Designing a minibinder against a DUF2288 family protein

The target was a DUF2288 family protein from Verrucomicrobiaceae.

Target sequence: MSGPDDDKLRYQMLGDDGLTEEERLKKYTGPVSYDYLLGPLRNGVLVVVHEALDLAEVGMAFIRDDRKRVQAWLDEELLVKADEETFEKREGPEAYTAVVVSPFVLVR

Starting binder: SSIEEKLLGPVDEKAVEDNLAFLYSQLNSPEGQKIIDEAHERFEKEGIKDPLVLYMDVLAAVIKARREAAQ

A model of the two together, with the target as the first chain:
């Protein structure tokens, strides 16, 4: 049985600067090109967020480790783990909006 | 985290190393090197040994810089 503290190190490494969860989310949300997503894509940590969801809301759920909410979204295919064979390439330096919640990148 | 347990498979460390090398190649500037150096300093200070976390810290800093430049 894993306690909530087993995985805190990864999230705390991103937030060990005194920021609130909302400030942390904003700090790690922004535009990226496809090329910057190749790493997360190849590592299996890129999650595509359906347009029906609020990206900030999903990001907060990940920060808070809200597993029931995330599982519900996965079950409804509103969150889908991307894979290299089907992930659609878009052109441009700001083609995607990404949120980093280590070790995941959430993208739309 | 329990979300990690649901979504992560085994980490391919070679792929992480290759992705770090690619990310570093995109940051070949004084500003980019500062991002890399700050992430490494934090990584060593906190005693973290997971290179995927390092990759994500560097990527997060890139995203922040791009957002600030777009403002």
């Amino acid at each position: 049985m894993s306690g909530p503290d087993d995985d805190k190190l990864r999230y705390q490494m991103l937030g060990d600067d005194g920021l609130t969860e909302e400030e942390r989310l904003k700090k790690y949300t922004g535009p990226v090109s496809y090329d910057y997503l190749l790493g997360p894509l190849r590592n299996g940590v890129l999650v595509v967020v359906h347009e029906a969801l609020d990206l900030a809301e999903v990001g907060m759920a990940f920060i808070r480790d809200d597993r029931k909410r995330v599982q519900a979204w996965l079950d409804e295919e509103l969150l889908v783990k991307a894979d290299e064979e089907t992930f659609e390439k878009r052109e441009g330096p700001e083609a995607y909006t990404a949120v980093v919640v280590s070790p995941f990148v959430l993208v739309r | 985290s329990s979300i990690e347990e649901k979504l992560l498979g085994p980490v391919d460390e070679k792929a992480v190393e290759d992705n770090l090398a690619f990310l570093y190649s995109q940051l070949n500037s004084p500003e980019g090197q500062k991002i890399i150096d700050e992430a490494h300093e934090r990584f060593e200070k906190e005693g973290i040994k997971d290179p995927l976390v390092l990759y994500m810290d560097v990527l997060a800093a890139v995203i922040k810089a791009r957002r600030e430049a777009a403002q």

All structures, and every verdict on whether a change helped, hurt or preserved binding, were computed rather than measured.

In trial 1, the binder with Leu7→Phe and Leu59→Tyr was predicted to bind less avidly than the starting design. Leu7, in helix 1, had rested on target Phe62, Leu74 and Phe104, and Leu59, in helix 4, on target Tyr36 and Val100. The variant could not be placed reliably, so crowding by either larger ring was only a possibility.

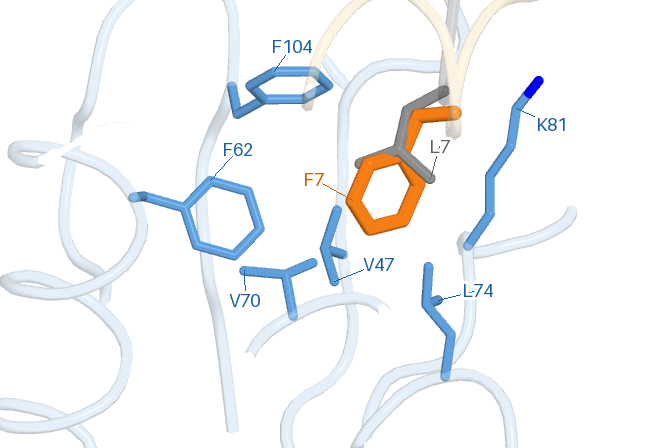
Leu7→Phe, with the old side chain gray, the new one orange and target residues, including Phe62, Leu74 and Phe104, blue. The close-ups each come from a single predicted structure, whose polar contacts are dashed; the discussion ignores those that don't recur across predictions.

Carrying Ile63→Arg, the trial 2 binder was expected to bind far worse than the starting design, still the current lead. Ile63, in helix 4, had lain against target Thr29, Gly30 and Val32. No trustworthy complex emerged, but a long, charged side chain probably suited this largely nonpolar patch poorly.

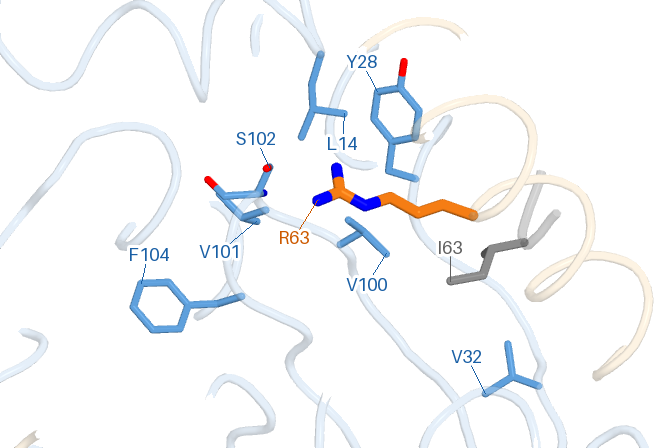
Ile63→Arg, laid onto the earlier pose, near target Tyr28, Val32 and Val100.

Trial 3 evaluated Gln26→Phe, in helix 2, and the computed call was unfavorable. Gln26 had leaned on target Tyr36. Two aromatic rings can stack, but the variant's placement was too uncertain to show that or to explain the loss.

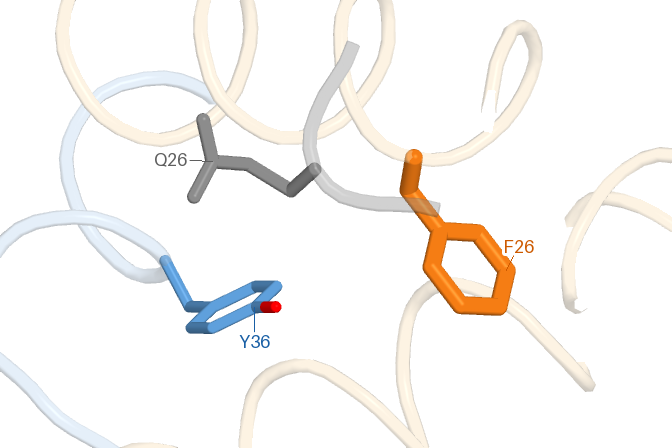
Gln26→Phe, laid onto the earlier pose, beside target Tyr36.

Once Asn19→Gln and Arg66→Val were introduced in trial 4, predicted affinity was lower. Asn19, in helix 2, had hydrogen-bonded to target Arg42, Asn43 and the Gly39 backbone, whereas binder Arg66 only grazed the target. Glutamine's extra length may have misaligned those bonds, though no dependable structure confirmed it.

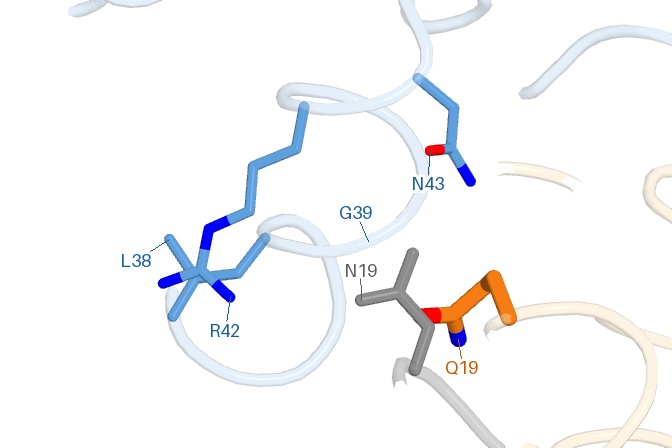
Asn19→Gln near target Gly39, Arg42 and Asn43.

With Met56→Lys and Arg67→Ile, both in helix 4, the trial 5 binder was predicted to bind less avidly. Met56 had touched target Pro40, Val100, Ser102, Pro103 and Val105, and binder Arg67 had hydrogen-bonded to the target backbone at Lys26, Lys27 and Thr29. The new arrangement was uncertain; burying a charge or removing those hydrogen-bond donors could each have been costly.

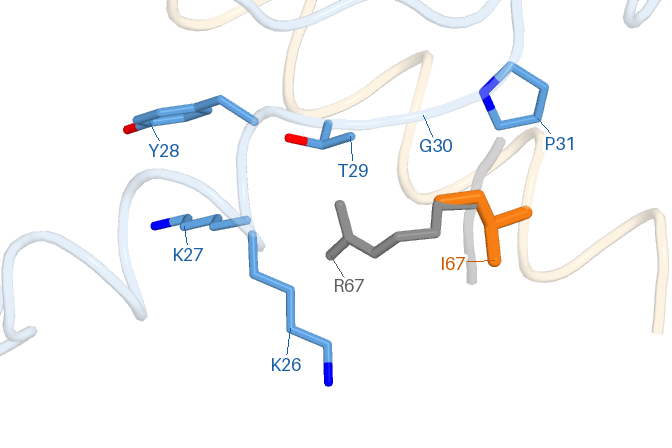
Binder Arg67→Ile near target Lys26, Lys27 and Thr29.

Carrying Ser2→Arg and Arg66→His in trial 6, the binder was modelled as binding far better and became the current lead. His66, in helix 4, settled against target Pro31 and Tyr36 and hydrogen-bonded to the Pro31 backbone, where arginine had made only glancing contact. Arg2, in helix 1, lost serine's side-chain hydrogen bonds to target Asp65 and Arg67 and brought like charge near the latter. The compact polar ring at 66 seemed the likelier contributor, although neither substitution was tested alone.

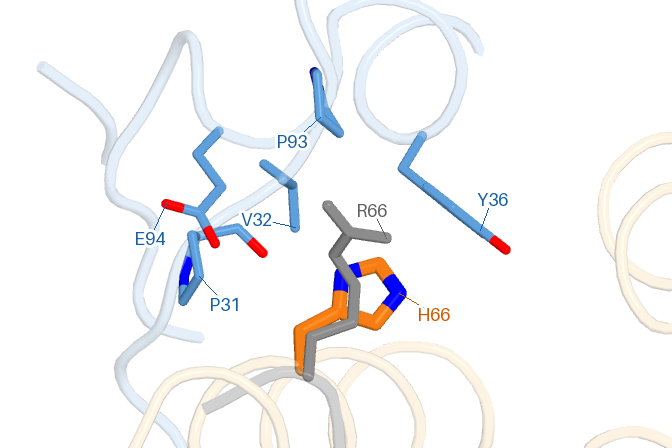
Arg66→His near target Pro31, Val32 and Tyr36.

Lys6→Phe and Glu46→Ala were evaluated in trial 7; the prediction was favorable, and both were kept. In helix 1, Phe6 traded lysine's hydrogen bond to target Gln71 for packing across target Arg67, Val70, Gln71 and Leu74. In helix 3, Ala46 gave up glutamate's contact with target Met13. Either covering nonpolar surface or removing a charge beside it might have helped.

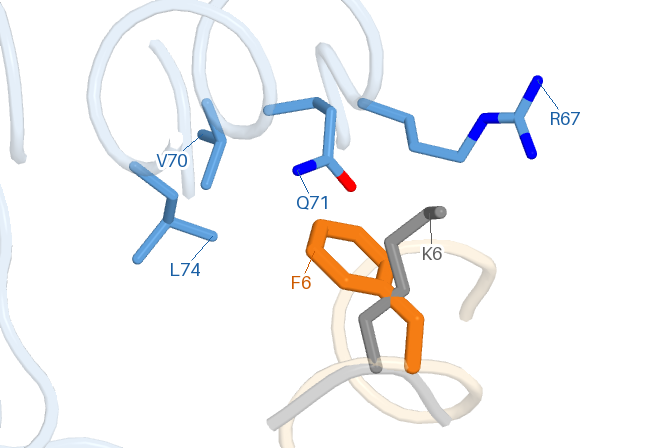
Lys6→Phe against target Arg67, Val70, Gln71 and Leu74.

With Leu7→Asn and Ala70→Gly in place for trial 8, expected affinity was lower. Asn7 merely brushed target Lys81, losing leucine's backbone hydrogen bond there and its packing on target Phe62, Leu74 and Phe104. Binder Arg2 and Glu4 also lost contacts, suggesting that helix 1 had loosened. Binder Ala70 had been peripheral, though glycine can fray a helix.

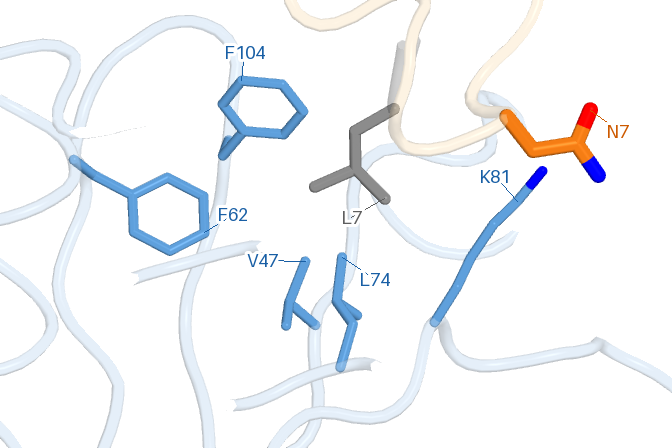
Leu7→Asn near target Phe62, Leu74, Lys81 and Phe104.

In trial 9, the binder with Arg2→His and Lys64→Leu was predicted to bind about as avidly as the current lead, which stayed. His2 added a hydrogen bond to target Asp65, while Leu64, in helix 4, lay on target Lys27 and Tyr28 as lysine had. Neither of the binder's positive charges appeared essential.

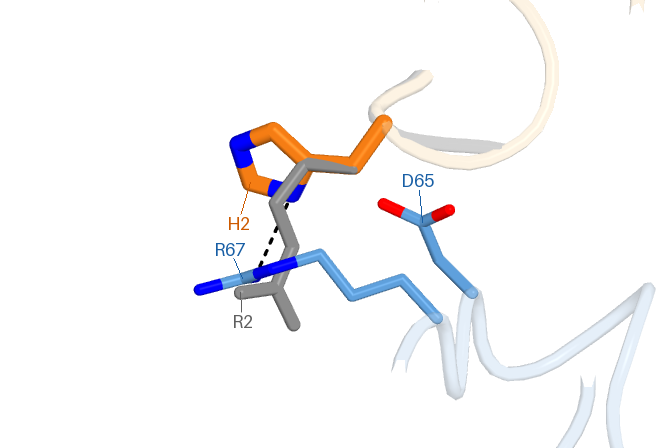
Arg2→His beside target Asp65 and Arg67.

Carrying Glu4→Thr and Lys64→Tyr, the trial 10 binder was expected to bind like the current lead and was not adopted. Thr4, in helix 1, still touched target Pro103 and also reached Phe104. Tyr64 again met target Lys27 and Tyr28, a surface that seemed to accept quite different side chains.

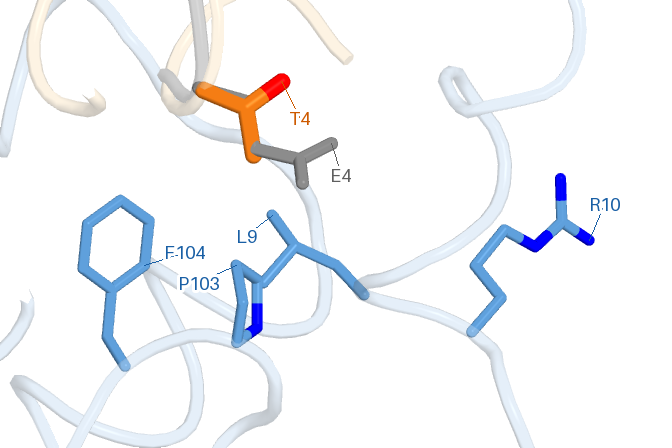
Glu4→Thr near target Pro103 and Phe104.

Trial 11 evaluated the reversions Arg2→Ser and Phe6→Lys; the computed call was neutral, and the current lead stood. Ser2 regained its side-chain hydrogen bond to target Asp65, and Lys6 its bond to target Gln71. This pointed to His66, Ala46 or both as sources of the earlier gains, unless the two reversions offset each other.

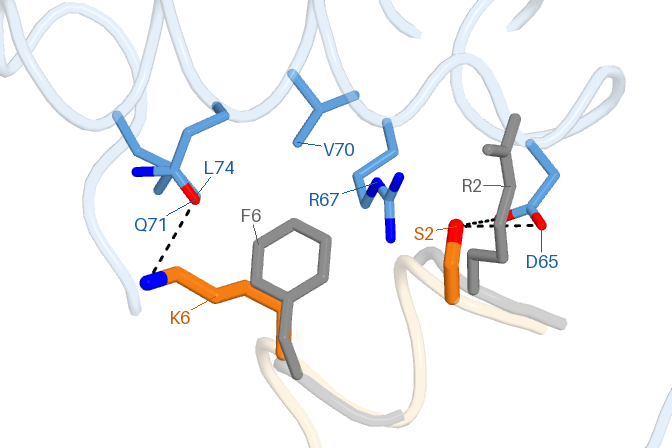
Arg2→Ser and Phe6→Lys near target Asp65, Arg67, Gln71 and Leu74.

Once Phe6→Ile was made in trial 12, predicted affinity was essentially unchanged, and Phe6 stayed. Ile6 touched target Arg67 and Gln71 but no longer Val70 or Leu74, while binder Glu4 gained a salt bridge to target Arg10. An aromatic ring seemed dispensable here.

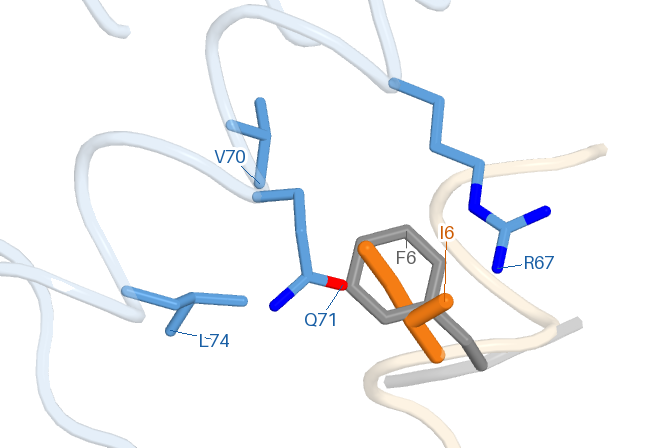
Phe6→Ile near target Arg67, Val70, Gln71 and Leu74.

In trial 13, the binder with Met56→Ala was predicted to bind more avidly and became the current lead. Alanine kept contact with target Ser102 and Pro103 but not Val100 or Val105. Elsewhere, binder Val16 and Leu52 reached target Asn43, and binder Glu4 reached target Phe104. The small, helix-favoring residue may have let the surrounding surfaces fit more closely: a side chain that touches more is not necessarily better.

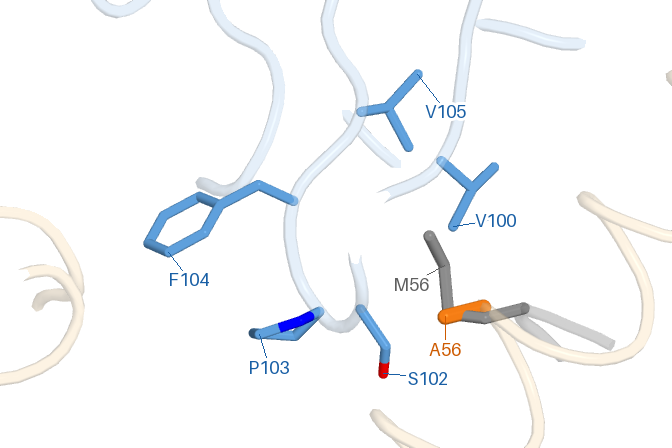
Met56→Ala near target Val100, Ser102, Pro103 and Val105.

Carrying Ile48→Lys and Leu59→Ser, the trial 14 binder was expected to bind far worse. Ser59 made a backbone hydrogen bond to target Tyr36 but lost leucine's hold on target Pro40 and Val100. The binder's loop position 48 had little target contact before or after, so lost nonpolar packing at 59 was the more plausible cause.

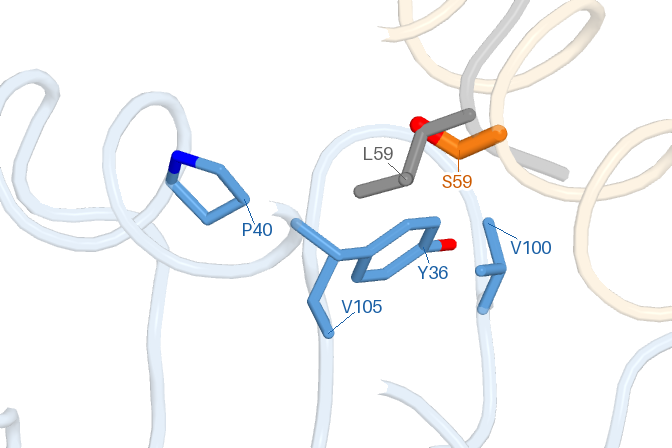
Leu59→Ser near target Tyr36, Pro40 and Val100.

Leu23→Ala and Leu27→Met were evaluated in trial 15, and the prediction was strongly unfavorable. Both leucines, in helix 2 and the following loop, had rested on target Tyr36. Met27 still did, but binder Ala23 and Gln26 met target Leu38 instead. Shortening residue 23 may have let the helix slide away from the ring.

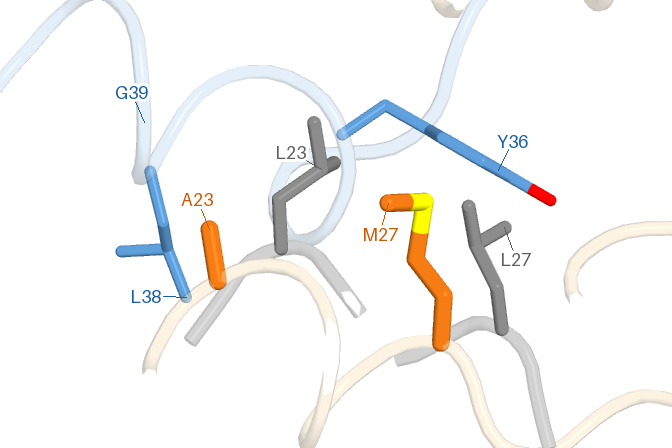
Leu23→Ala and Leu27→Met, with the old binder laid onto the new pose, near target Tyr36 and Leu38.

Once Arg2→Trp and Arg42→Leu entered the binder in trial 16, computed affinity was far lower. Trp2 spread over target Arg67, Val70 and Gln71, apparently displacing binder Phe6 from the first two. Leu42, in helix 3, still touched target Met13 but could not supply arginine's hydrogen bond to its backbone. Either effect might have mattered.

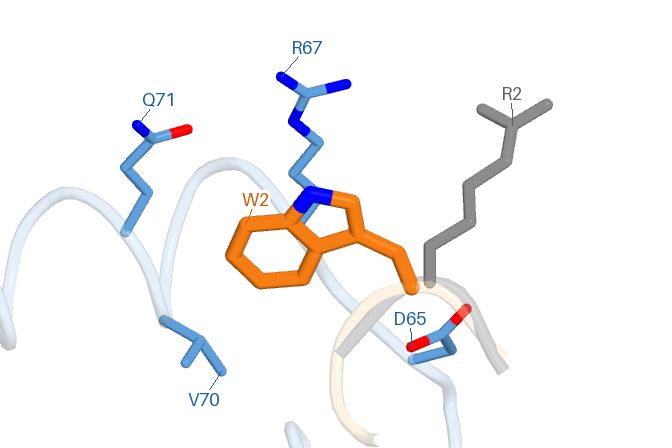
Arg2→Trp near target Asp65, Arg67, Val70 and Gln71.

In trial 17, the binder with Tyr55→Phe and Ala56→Ser was predicted to bind about as avidly as the current lead, which was retained. Phe55, in helix 4, covered target Gly39 and Pro40 as tyrosine had, suggesting the hydroxyl was unnecessary. Ser56 kept contact only with target Ser102 but was probably small enough to fit.

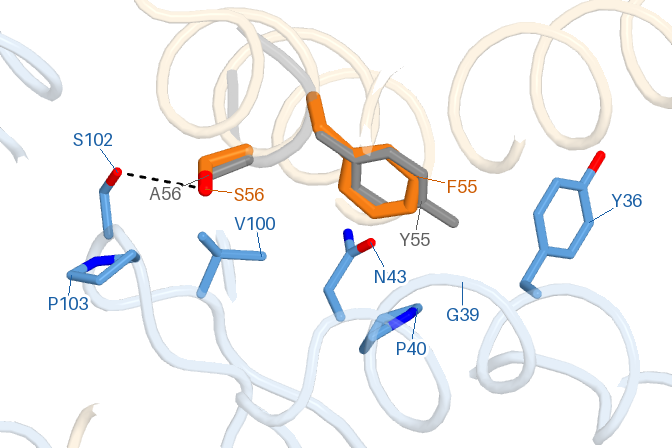
Tyr55→Phe and Ala56→Ser near target Gly39, Pro40, Ser102 and Pro103.

Carrying Glu4→Met and Ala46→Leu, the trial 18 binder was expected to bind like the current lead and was set aside. Met4 left target Pro103 for the patch around Phe62, while binder Ile3 lost target Val70, Phe104 and its backbone bond to Asp65. Met4 now made those contacts, suggesting an exchange rather than a gain. Leu46 found no lasting partner on the target.

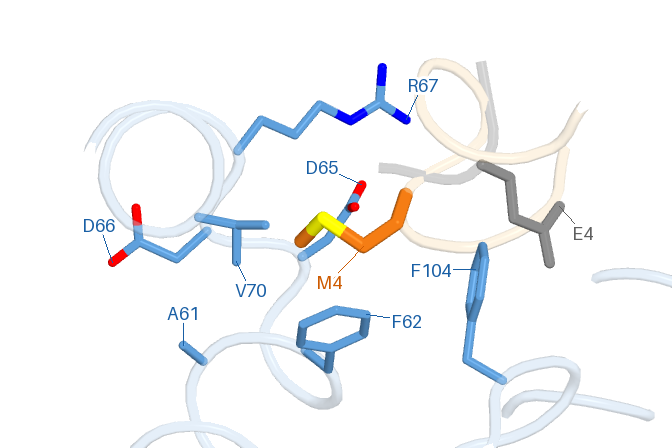
Glu4→Met near target Phe62, Asp65, Val70 and Phe104.

With Gln26→Ser and Ile63→Thr in trial 19, predicted affinity was far lower. Ser26 no longer reached target Tyr36. Thr63 kept target Thr29 and Gly30 but lost Val32 and Ala98, and binder Leu59 came away from target Val100. Both smaller polar residues probably left gaps, though their effects could not be separated.

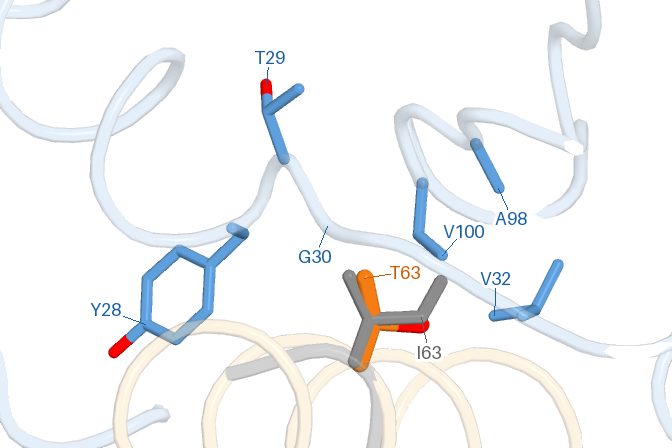
Ile63→Thr near target Thr29, Gly30, Val32 and Ala98.

The best design was that of trial 13, combining Ser2→Arg, Lys6→Phe, Glu46→Ala, Met56→Ala and Arg66→His. It had a confidently modelled interface and was predicted to bind far better than the start.

Final binder: SRIEEFLLGPVDEKAVEDNLAFLYSQLNSPEGQKIIDEAHERFEKAGIKDPLVLYADVLAAVIKAHREAAQ

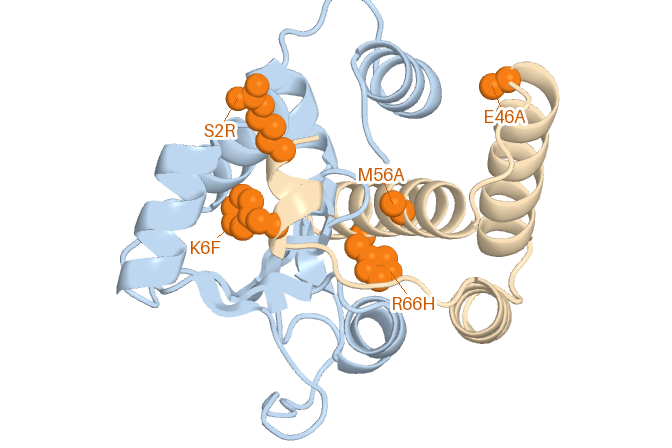
The final complex, with the target pale blue, the binder pale orange and side chains that differ from the start as orange spheres.

Overall, the predictions favored medium-sized nonpolar side chains at the binder's main contacts: Ile3 and Leu7 on target Phe62 and Phe104, Leu23 on target Tyr36, Leu59 among target Tyr36, Pro40 and Val100, and Ile63 beside target Val32. They favored a small residue at binder position 56 and, less certainly, histidine at 66 against target Pro31. They also supported keeping binder Gln26 and the binder's hydrogen-bonding Asn19, Arg42 and Arg67, though much of this evidence came from paired substitutions. Binder positions 2, 4, 6 and 64 tolerated variety, and 55 accepted either ring tried. The changes to avoid, as the predictions suggested, were polar or charged replacements at 7, 59 and 63, larger rings together at 7 and 59, truncation at 23, and possibly lysine at 56 or tryptophan at 2.